The target was a GGDEF domain-containing protein from Waltera sp.

Target sequence: MKNEKDFEGYVIVTFDLNNLKQCNDQYGHRAGDEYIINAAHIIEDNFERYGKCYRIGGDEFCCIIPKGRYFKIERVMHKIDQDVEILNHKNIIPVPVGIAYGYAVFTADDTDPEKVRERADEDMYRNKKAMKQS

Starting nanobody, numbered sequentially along the chain: EVQLAESGGGLVEPGGSLRLSCAASGRTISNVYMGWGRQAPGKQRELVATILPNGGTYYVDSVKGRFTISRDNAKNTVYLQMNSLKPEDTAVYYCNAQWTAGYGTVYESWGQGTQVTVSS

Predicted structure:
Amino acid sequence: MKNEKDFEGYVIVTFDLNNLKQCNDQYGHRAGDEYIINAAHIIEDNFERYGKCYRIGGDEFCCIIPKGRYFKIERVMHKIDQDVEILNHKNIIPVPVGIAYGYAVFTADDTDPEKVRERADEDMYRNKKAMKQS
Amino acid sequence: EVQLAESGGGLVEPGGSLRLSCAASGRTISNVYMGWGRQAPGKQRELVATILPNGGTYYVDSVKGRFTISRDNAKNTVYLQMNSLKPEDTAVYYCNAQWTAGYGTVYESWGQGTQVTVSS
Repeated sequence: MKNEKDFEGYVIVTFDLNNLKQCNDQYGHRAGDEYIINAAHIIEDNFERYGKCYRIGGDEFCCIIPKGRYFKIERVMHKIDQDVEILNHKNIIPVPVGIAYGYAVFTADDTDPEKVRERADEDMYRNKKAMKQS
Repeated sequence: EVQLAESGGGLVEPGGSLRLSCAASGRTISNVYMGWGRQAPGKQRELVATILPNGGTYYVDSVKGRFTISRDNAKNTVYLQMNSLKPEDTAVYYCNAQWTAGYGTVYESWGQGTQVTVSS
């Protein structure tokens, strides 16, 4: 009998808010707070039907999606990009909002959720790097 | 991907005015955050004015009321009207462009800079 929870098939998605430091440094913390609030709404609106989302740092969020949800990460990522484009045209945030993301899937061998989150962060870093070079 | 060419800098007496221009090429600027930054000797470069795609503007306090940023999307050009210039406005002024792509990527480009010197 297993003592540990079976998270195989769960998905963790991690997010970074690009340009938030620039926003804070140049336009003050009220502008930075508006950035965070609007970005959080975009993340939550796109993921709330699939799982739970959390702010885990000043510019970091994550969402945990249980196994068995009809969830297509590429479709949700596309929708996030569209929502960010709409936000960037609303004259609310004085810097372009960018929501970077990466994900990882729990496997049968995963016993430490923090290591899975680290894999999602690595995926996000690879995505950022690939876009910079294109 | 976007090239920015500044012009209009020069030497001006305190209280004077200058108009900087930034011609962009390689990308239309209608959906781009455009701005002007400056770098005084021994200091970090700082953005002082930004114009958003929909025409909203932002200024740092030290230039508010004296500087006006504007854009002409048909000419793919951004301007900075600088009035009531002070010696502390002396710096190299740089045009800035920022735009977004997938996966939250934010691209940024800076021009070569144009010198503004305010001195009697």

All structures and binding outcomes here were predicted by computer, not measured in experiments.

The first candidate put glycine in place of the nanobody's Asn54 in CDR2, with isoleucine for Thr105 and leucine for Tyr107 in CDR3. It was predicted to bind more tightly and became the working design. Thr105 had touched only the target's Met131, whereas isoleucine also reached Asn127 and Lys128. Leu107 gave up tyrosine's hydrogen bonds but lay against the target's Met131 and Lys132, and Gly54 bonded through its backbone to the target's Asn91. Nonpolar side chains plausibly suited the methionine and lysine stems of this helix, though no change was tested alone.

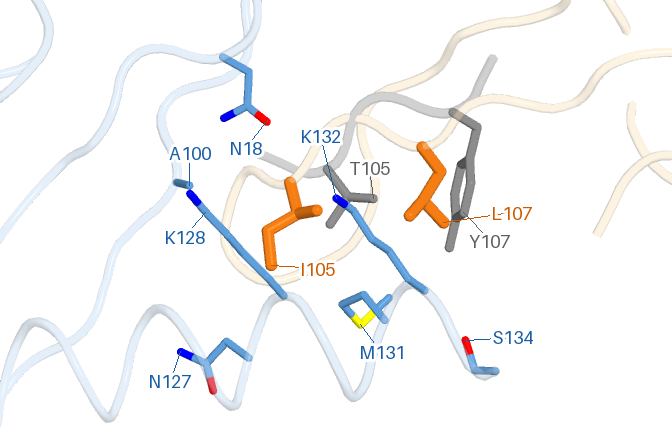
Isoleucine for Thr105 and leucine for Tyr107 near the target's Asn127, Lys128, Met131 and Lys132, with old side chains gray, new ones orange and target residues blue. The close-ups each come from a single predicted structure, whose polar contacts are dashed; the discussion ignores those that don't recur across predictions.

Next came tryptophan in place of Tyr33 in CDR1, with leucines for Gln98 and Gly104 in CDR3. Predicted binding was sharply reduced, and no reliable complex emerged. Tyr33 had rested on the target's Asn88, Val95 and Pro96 while hydrogen-bonding to Asn88 and the backbone of Ile93 and Val95. Gly104 had paired backbone to backbone with the target's strand at Ile99 and Ala100. Extra bulk at either site may have been hard to accommodate.

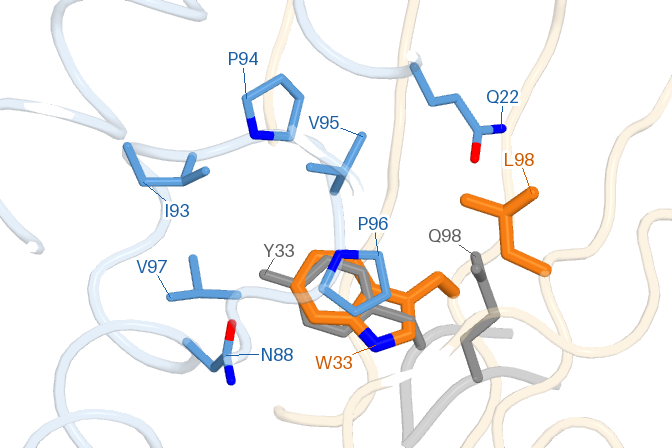
Tryptophan for Tyr33 and leucine for Gln98, with the target's Gln22, Asn88 and Ile93 to Val97.

Lysine in place of Tyr33, histidine for Tyr58 in CDR2 and leucine for Ile105 were together predicted to be highly damaging. The binding geometry became uncertain, leaving only the old contacts to interpret. Flexible, charged lysine was probably a poor substitute for a ring on the target's Val95 and Pro96, and histidine offered less nonpolar surface to its Tyr27 and Pro94.

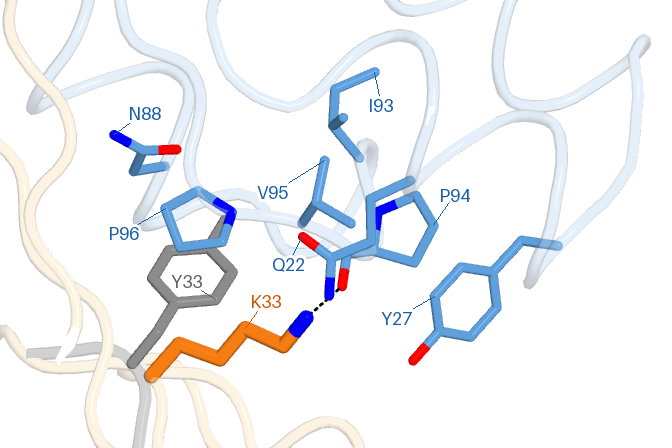
Lysine for Tyr33, with the target's Asn88 and Ile93 to Pro96.

With leucines in place of Pro53 in CDR2 and Tyr103 in CDR3, the nanobody was predicted to bind much more weakly. Leu53 still touched the target's His89, and Leu103 still met its Tyr101, Asn127 and Met131, but position 103 no longer paired with the backbone of Tyr101. The binder's Asn31 also lost hold of the target's His89. An aromatic ring at 103 may have helped seat CDR3 along the strand.

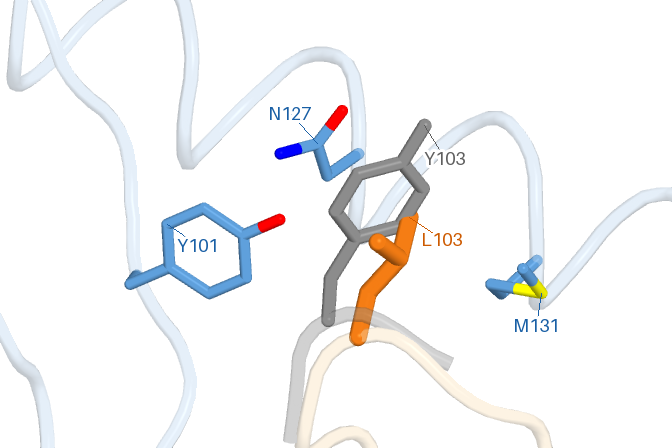
Leucine for Tyr103, with the target's Tyr101, Asn127 and Met131.

Phenylalanine in place of Leu52 in CDR2, with arginine for Gly102 in CDR3, left predicted binding essentially unchanged, so neither was adopted. The ring kept leucine's contact with the target's Asn91 and added Pro94, but the binder's Tyr58 lost that same proline. Arg102 leaned on the target's Met131, which glycine had only grazed. The gain at 52 may simply have displaced a neighbour's contact.

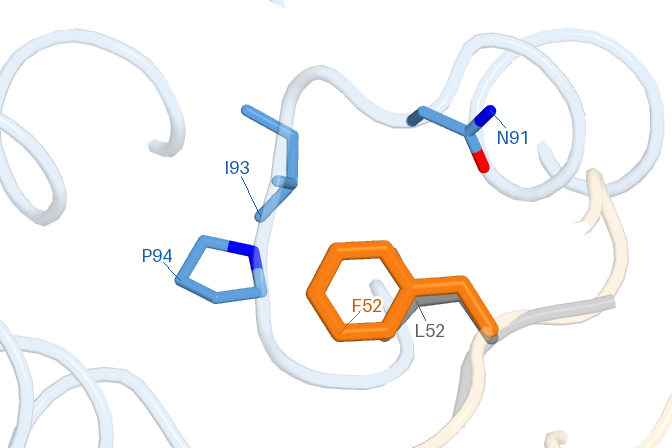
Phenylalanine for Leu52, with the target's Asn91, Ile93 and Pro94.

Tyrosine in place of Leu52, glutamine for Pro53 and serine for Ala101 in CDR3 were predicted to be tolerated, without a gain, and the working design stood. Tyr52 spread from the target's Asn91 onto Ile93 and Pro94, and Gln53 hydrogen-bonded to its Glu85 and His89. Ser101, like alanine, hardly touched the target. The binder's Asn31 lost His89 and its Tyr33 shifted a hydrogen bond to the backbone of Asn88, so gains and losses may have cancelled.

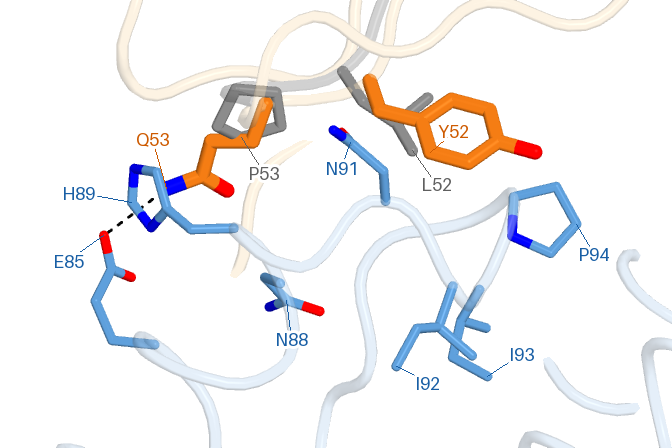
Tyrosine for Leu52 and glutamine for Pro53, with the target's Glu85, His89, Asn91 and Pro94.

Another candidate had arginine in place of Tyr103, alanine for Gly104 and valine for Ile105. It was predicted to impair binding severely and yielded no dependable complex. These changes covered the stretch of CDR3 that had paired with the target's Ile99 to Tyr101 and lain against its Met131. Even alanine's methyl group might crowd such a close backbone approach, though losing the ring or shortening residue 105 could also have been responsible.

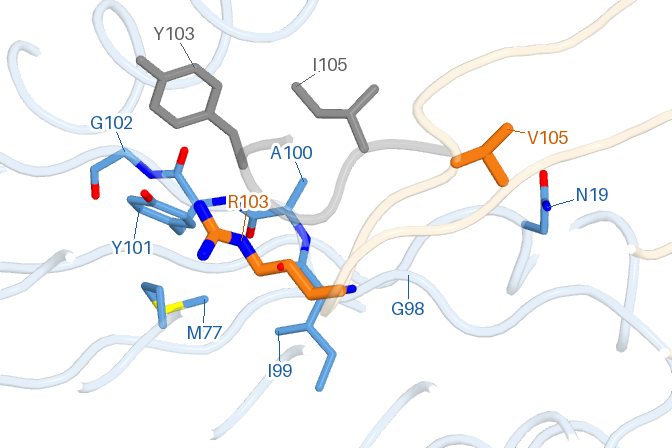
Arginine for Tyr103 and valine for Ile105, laid onto the earlier design's pose beside the target's Gly98 to Gly102.

Predicted binding fell steeply with arginine in place of Pro53, asparagine for Gly54 and aspartate for Ile105. The nanobody could not be placed with confidence. Ile105 had covered the target's Asn127, Lys128 and Met131, and a short, charged side chain probably suited that surface poorly despite the nearby lysine. The CDR2 changes also altered residues that had met the target's His89 and Asn91.

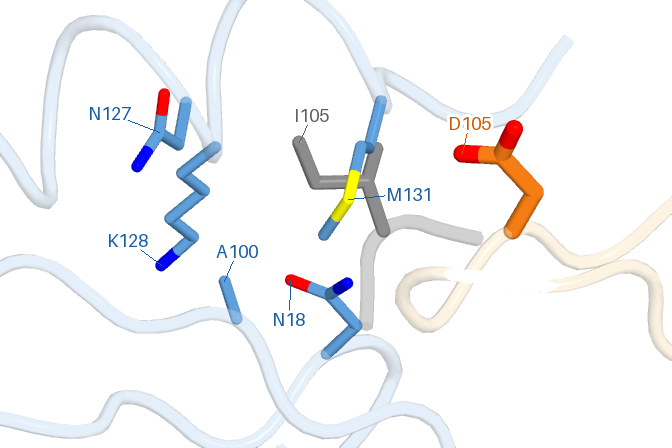
Aspartate for Ile105, with the target's Asn127, Lys128 and Met131.

Isoleucine in place of Gly56 in CDR2, with histidine for Tyr103 and methionine for Val106 in CDR3, was predicted to be very damaging. No trustworthy arrangement was found. Gly56 had bonded through its backbone to the target's Asn91, while Val106 had bonded to Asn18 and nestled against Asn18 and Pro96. Larger side chains may have disturbed these close fits, and the ring at 103 had changed too.

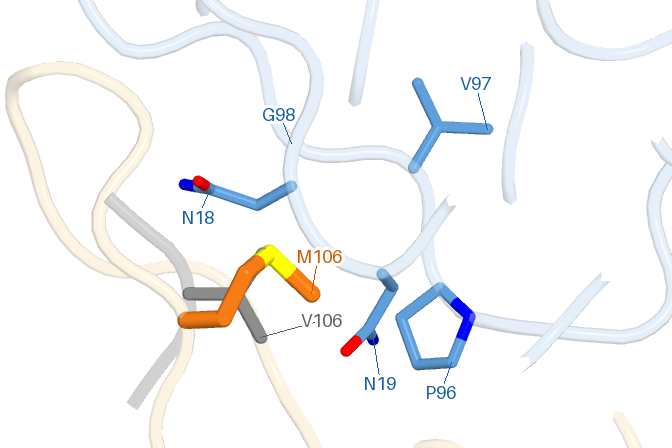
Methionine for Val106, with the target's Asn18, Asn19 and Pro96 to Gly98.

A candidate with phenylalanine in place of Tyr33 and isoleucine for Tyr103 was predicted to bind far more weakly. Phe33 still lay on the target's Asn88, Val95 and Pro96 but, lacking a hydroxyl, lost tyrosine's hydrogen bonds. Ile103 left the target's Tyr101, Asn127 and Met131 and made a backbone bond to Asp81 instead. The binder's Gly104 and Ile105 also lost contacts, suggesting that CDR3 had slipped. Either change could have carried the cost.

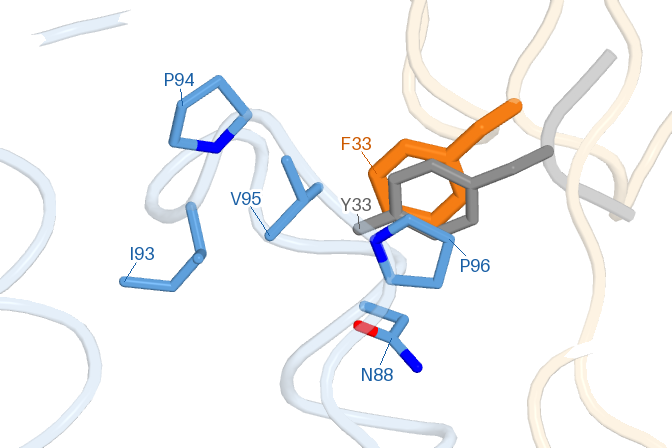
Phenylalanine for Tyr33, with the target's Asn88 and Ile93 to Pro96.

Isoleucine in place of Val32 in CDR1, with asparagine for Gly54, greatly reduced predicted binding. Neither residue at 32 made lasting contact with the target. Asn54 regained its original contacts with the target's Asn91 and the backbone of His89, but glycine's backbone bond to Asn91 disappeared, as did the hold of the binder's Asn31 on His89. Glycine's flexibility may have suited this turn better, although an indirect effect of Ile32 remained possible.

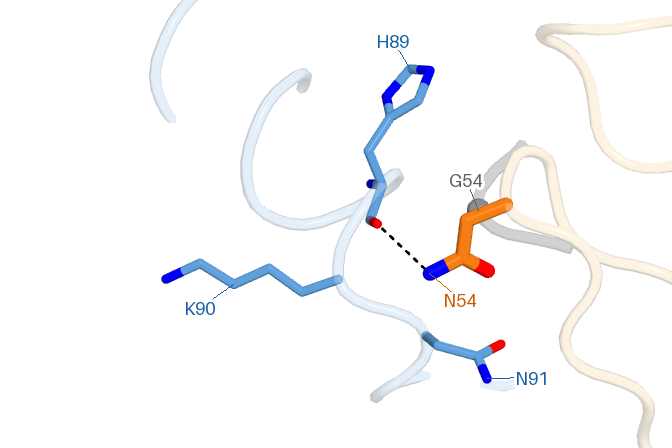
Asparagine for Gly54, with the target's His89, Lys90 and Asn91.

Leucine in place of Pro53, asparagine for Gly54 and aspartate for Leu107 were predicted to impair binding heavily. Leu53 kept proline's contact with the target's His89, and Asn54 again formed its own contacts at the expense of the backbone bond to Asn91. Asp107 scarcely reached the target's Met131 and Lys132, where leucine had sat closely. Nonpolar contact there seemed more useful than a negative charge near the lysine.

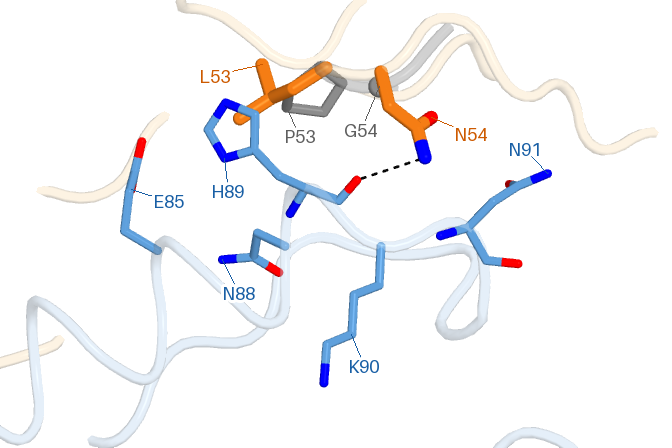
Asparagine for Gly54 and leucine for Pro53, with the target's Asn88, His89 and Asn91.

The nanobody was predicted to bind much more weakly with isoleucine in place of Pro53, glycine for Ile105 and isoleucine for Val106. Ile53 still met the target's His89. Ile106 added contact with the target's Asn19 and Gly98 but lost the backbone bond to Asn18. Gly105, having no side chain, left the target's Asn127, Lys128 and Met131 largely uncovered, a plausible source of the loss.

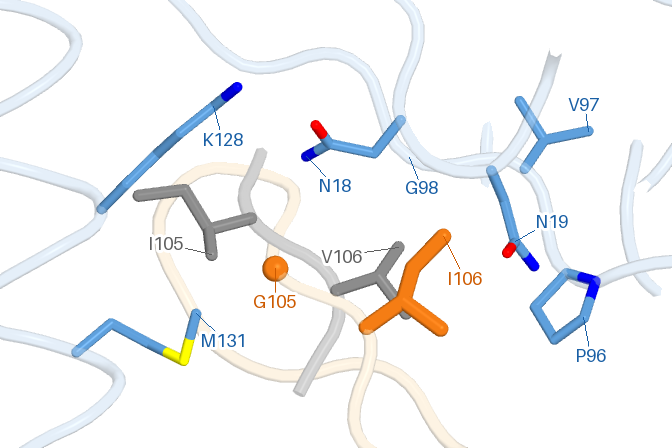
Isoleucine for Val106 and glycine for Ile105, with the target's Asn18, Pro96, Lys128 and Met131.

With alanine in place of Leu52 and arginine for Gln98, predicted binding was improved, and this candidate became the working design. Arg98 kept glutamine's contact with the target's Pro96 and hydrogen-bonded to Gln22, restoring a link lost in the first candidate. Its long side chain could plausibly serve both partners. Ala52 only brushed the target, while the binder's Tyr58 gained a bond to the backbone of Asn91. The separate contributions of the changes were unresolved.

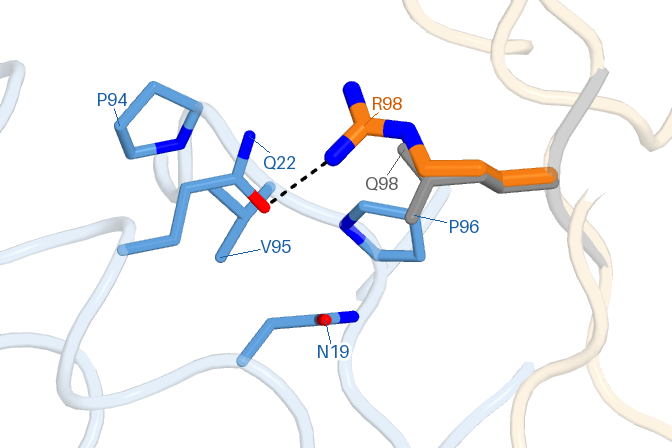
Arginine for Gln98, with the target's Gln22 and Pro94 to Pro96.

Leucine in place of Pro53, phenylalanine for Tyr58 and valine for Thr100 in CDR3 were predicted to be advantageous, and all were carried forward. Phe58 gave up the bond to the target's Asn91 backbone but extended its contact from Tyr27 and Pro94 to Asn91, Ile92 and Ile93, a largely nonpolar patch. Leu53 touched the target's Asn88 as well as His89. Val100 lost threonine's bond to the backbone of the target's Val97. Broader packing may have outweighed the lost bonds, and leucine's presence here suggested that it alone did not explain the earlier losses.

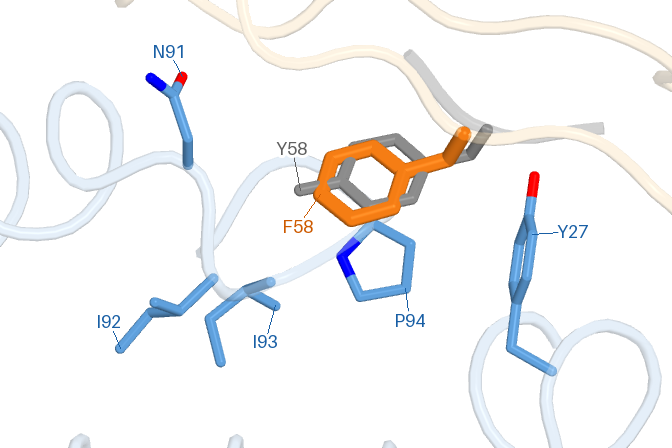
Phenylalanine for Tyr58, with the target's Tyr27 and Asn91 to Pro94.

Isoleucine in place of Tyr33, histidine for Gly56 and leucine for Tyr103 cut predicted binding drastically, leaving no credible complex. The tyrosines had anchored the nanobody on the target's Ile93 to Pro96 loop and at its Tyr101, and Gly56 had bonded to Asn91. Aliphatic side chains probably could not reproduce the rings' fit.

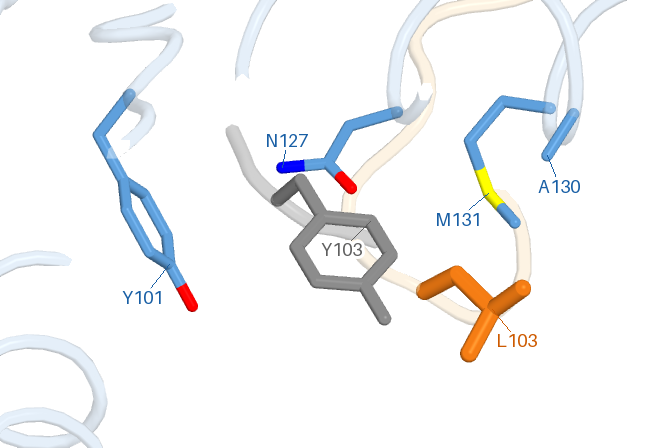
Leucine for Tyr103, laid onto the earlier design's pose beside the target's Tyr101, Asn127 and Met131.

The best design overall combined Ala52, Leu53, Gly54, Phe58, Arg98, Val100, Ile105 and Leu107. It was predicted to bind far more tightly than the starting nanobody, with a confidently modelled interface.

Final sequence: EVQLAESGGGLVEPGGSLRLSCAASGRTISNVYMGWGRQAPGKQRELVATIALGGGTFYVDSVKGRFTISRDNAKNTVYLQMNSLKPEDTAVYYCNARWVAGYGIVLESWGQGTQVTVSS

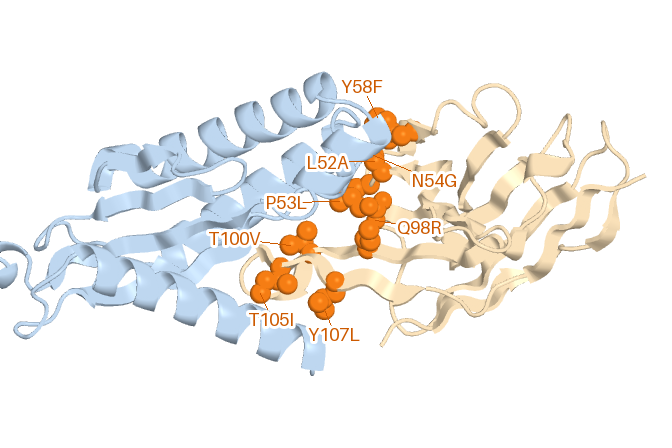
The final complex, with the target pale blue, the binder pale orange and side chains that differ from the start as orange spheres.

Against this target, the predictions favored a binder that held both the Asn88 to Pro96 region and the strand and helix around Tyr101 and Met131. For the former, they favored tyrosine at binder position 33, supplying a ring and a hydroxyl, glycines at 54 to 56 bonding to the target's Asn91, and phenylalanine at 58. Arginine at 98 linked the target's Pro96 and Gln22. For the latter, they favored Tyr103 and Gly104 pairing with the strand, compact Val106 beside the target's Asn18, and nonpolar Ile105 and Leu107 on the helix.

Binder positions 52 and 53 appeared more permissive. The predictions argued against replacing Tyr33 or Tyr103, adding side chains at 54, 56 or 104, enlarging Val106, shrinking Ile105, or placing aspartate at 105 or 107. Because changes always came in groups, these preferences remained inferences from combinations.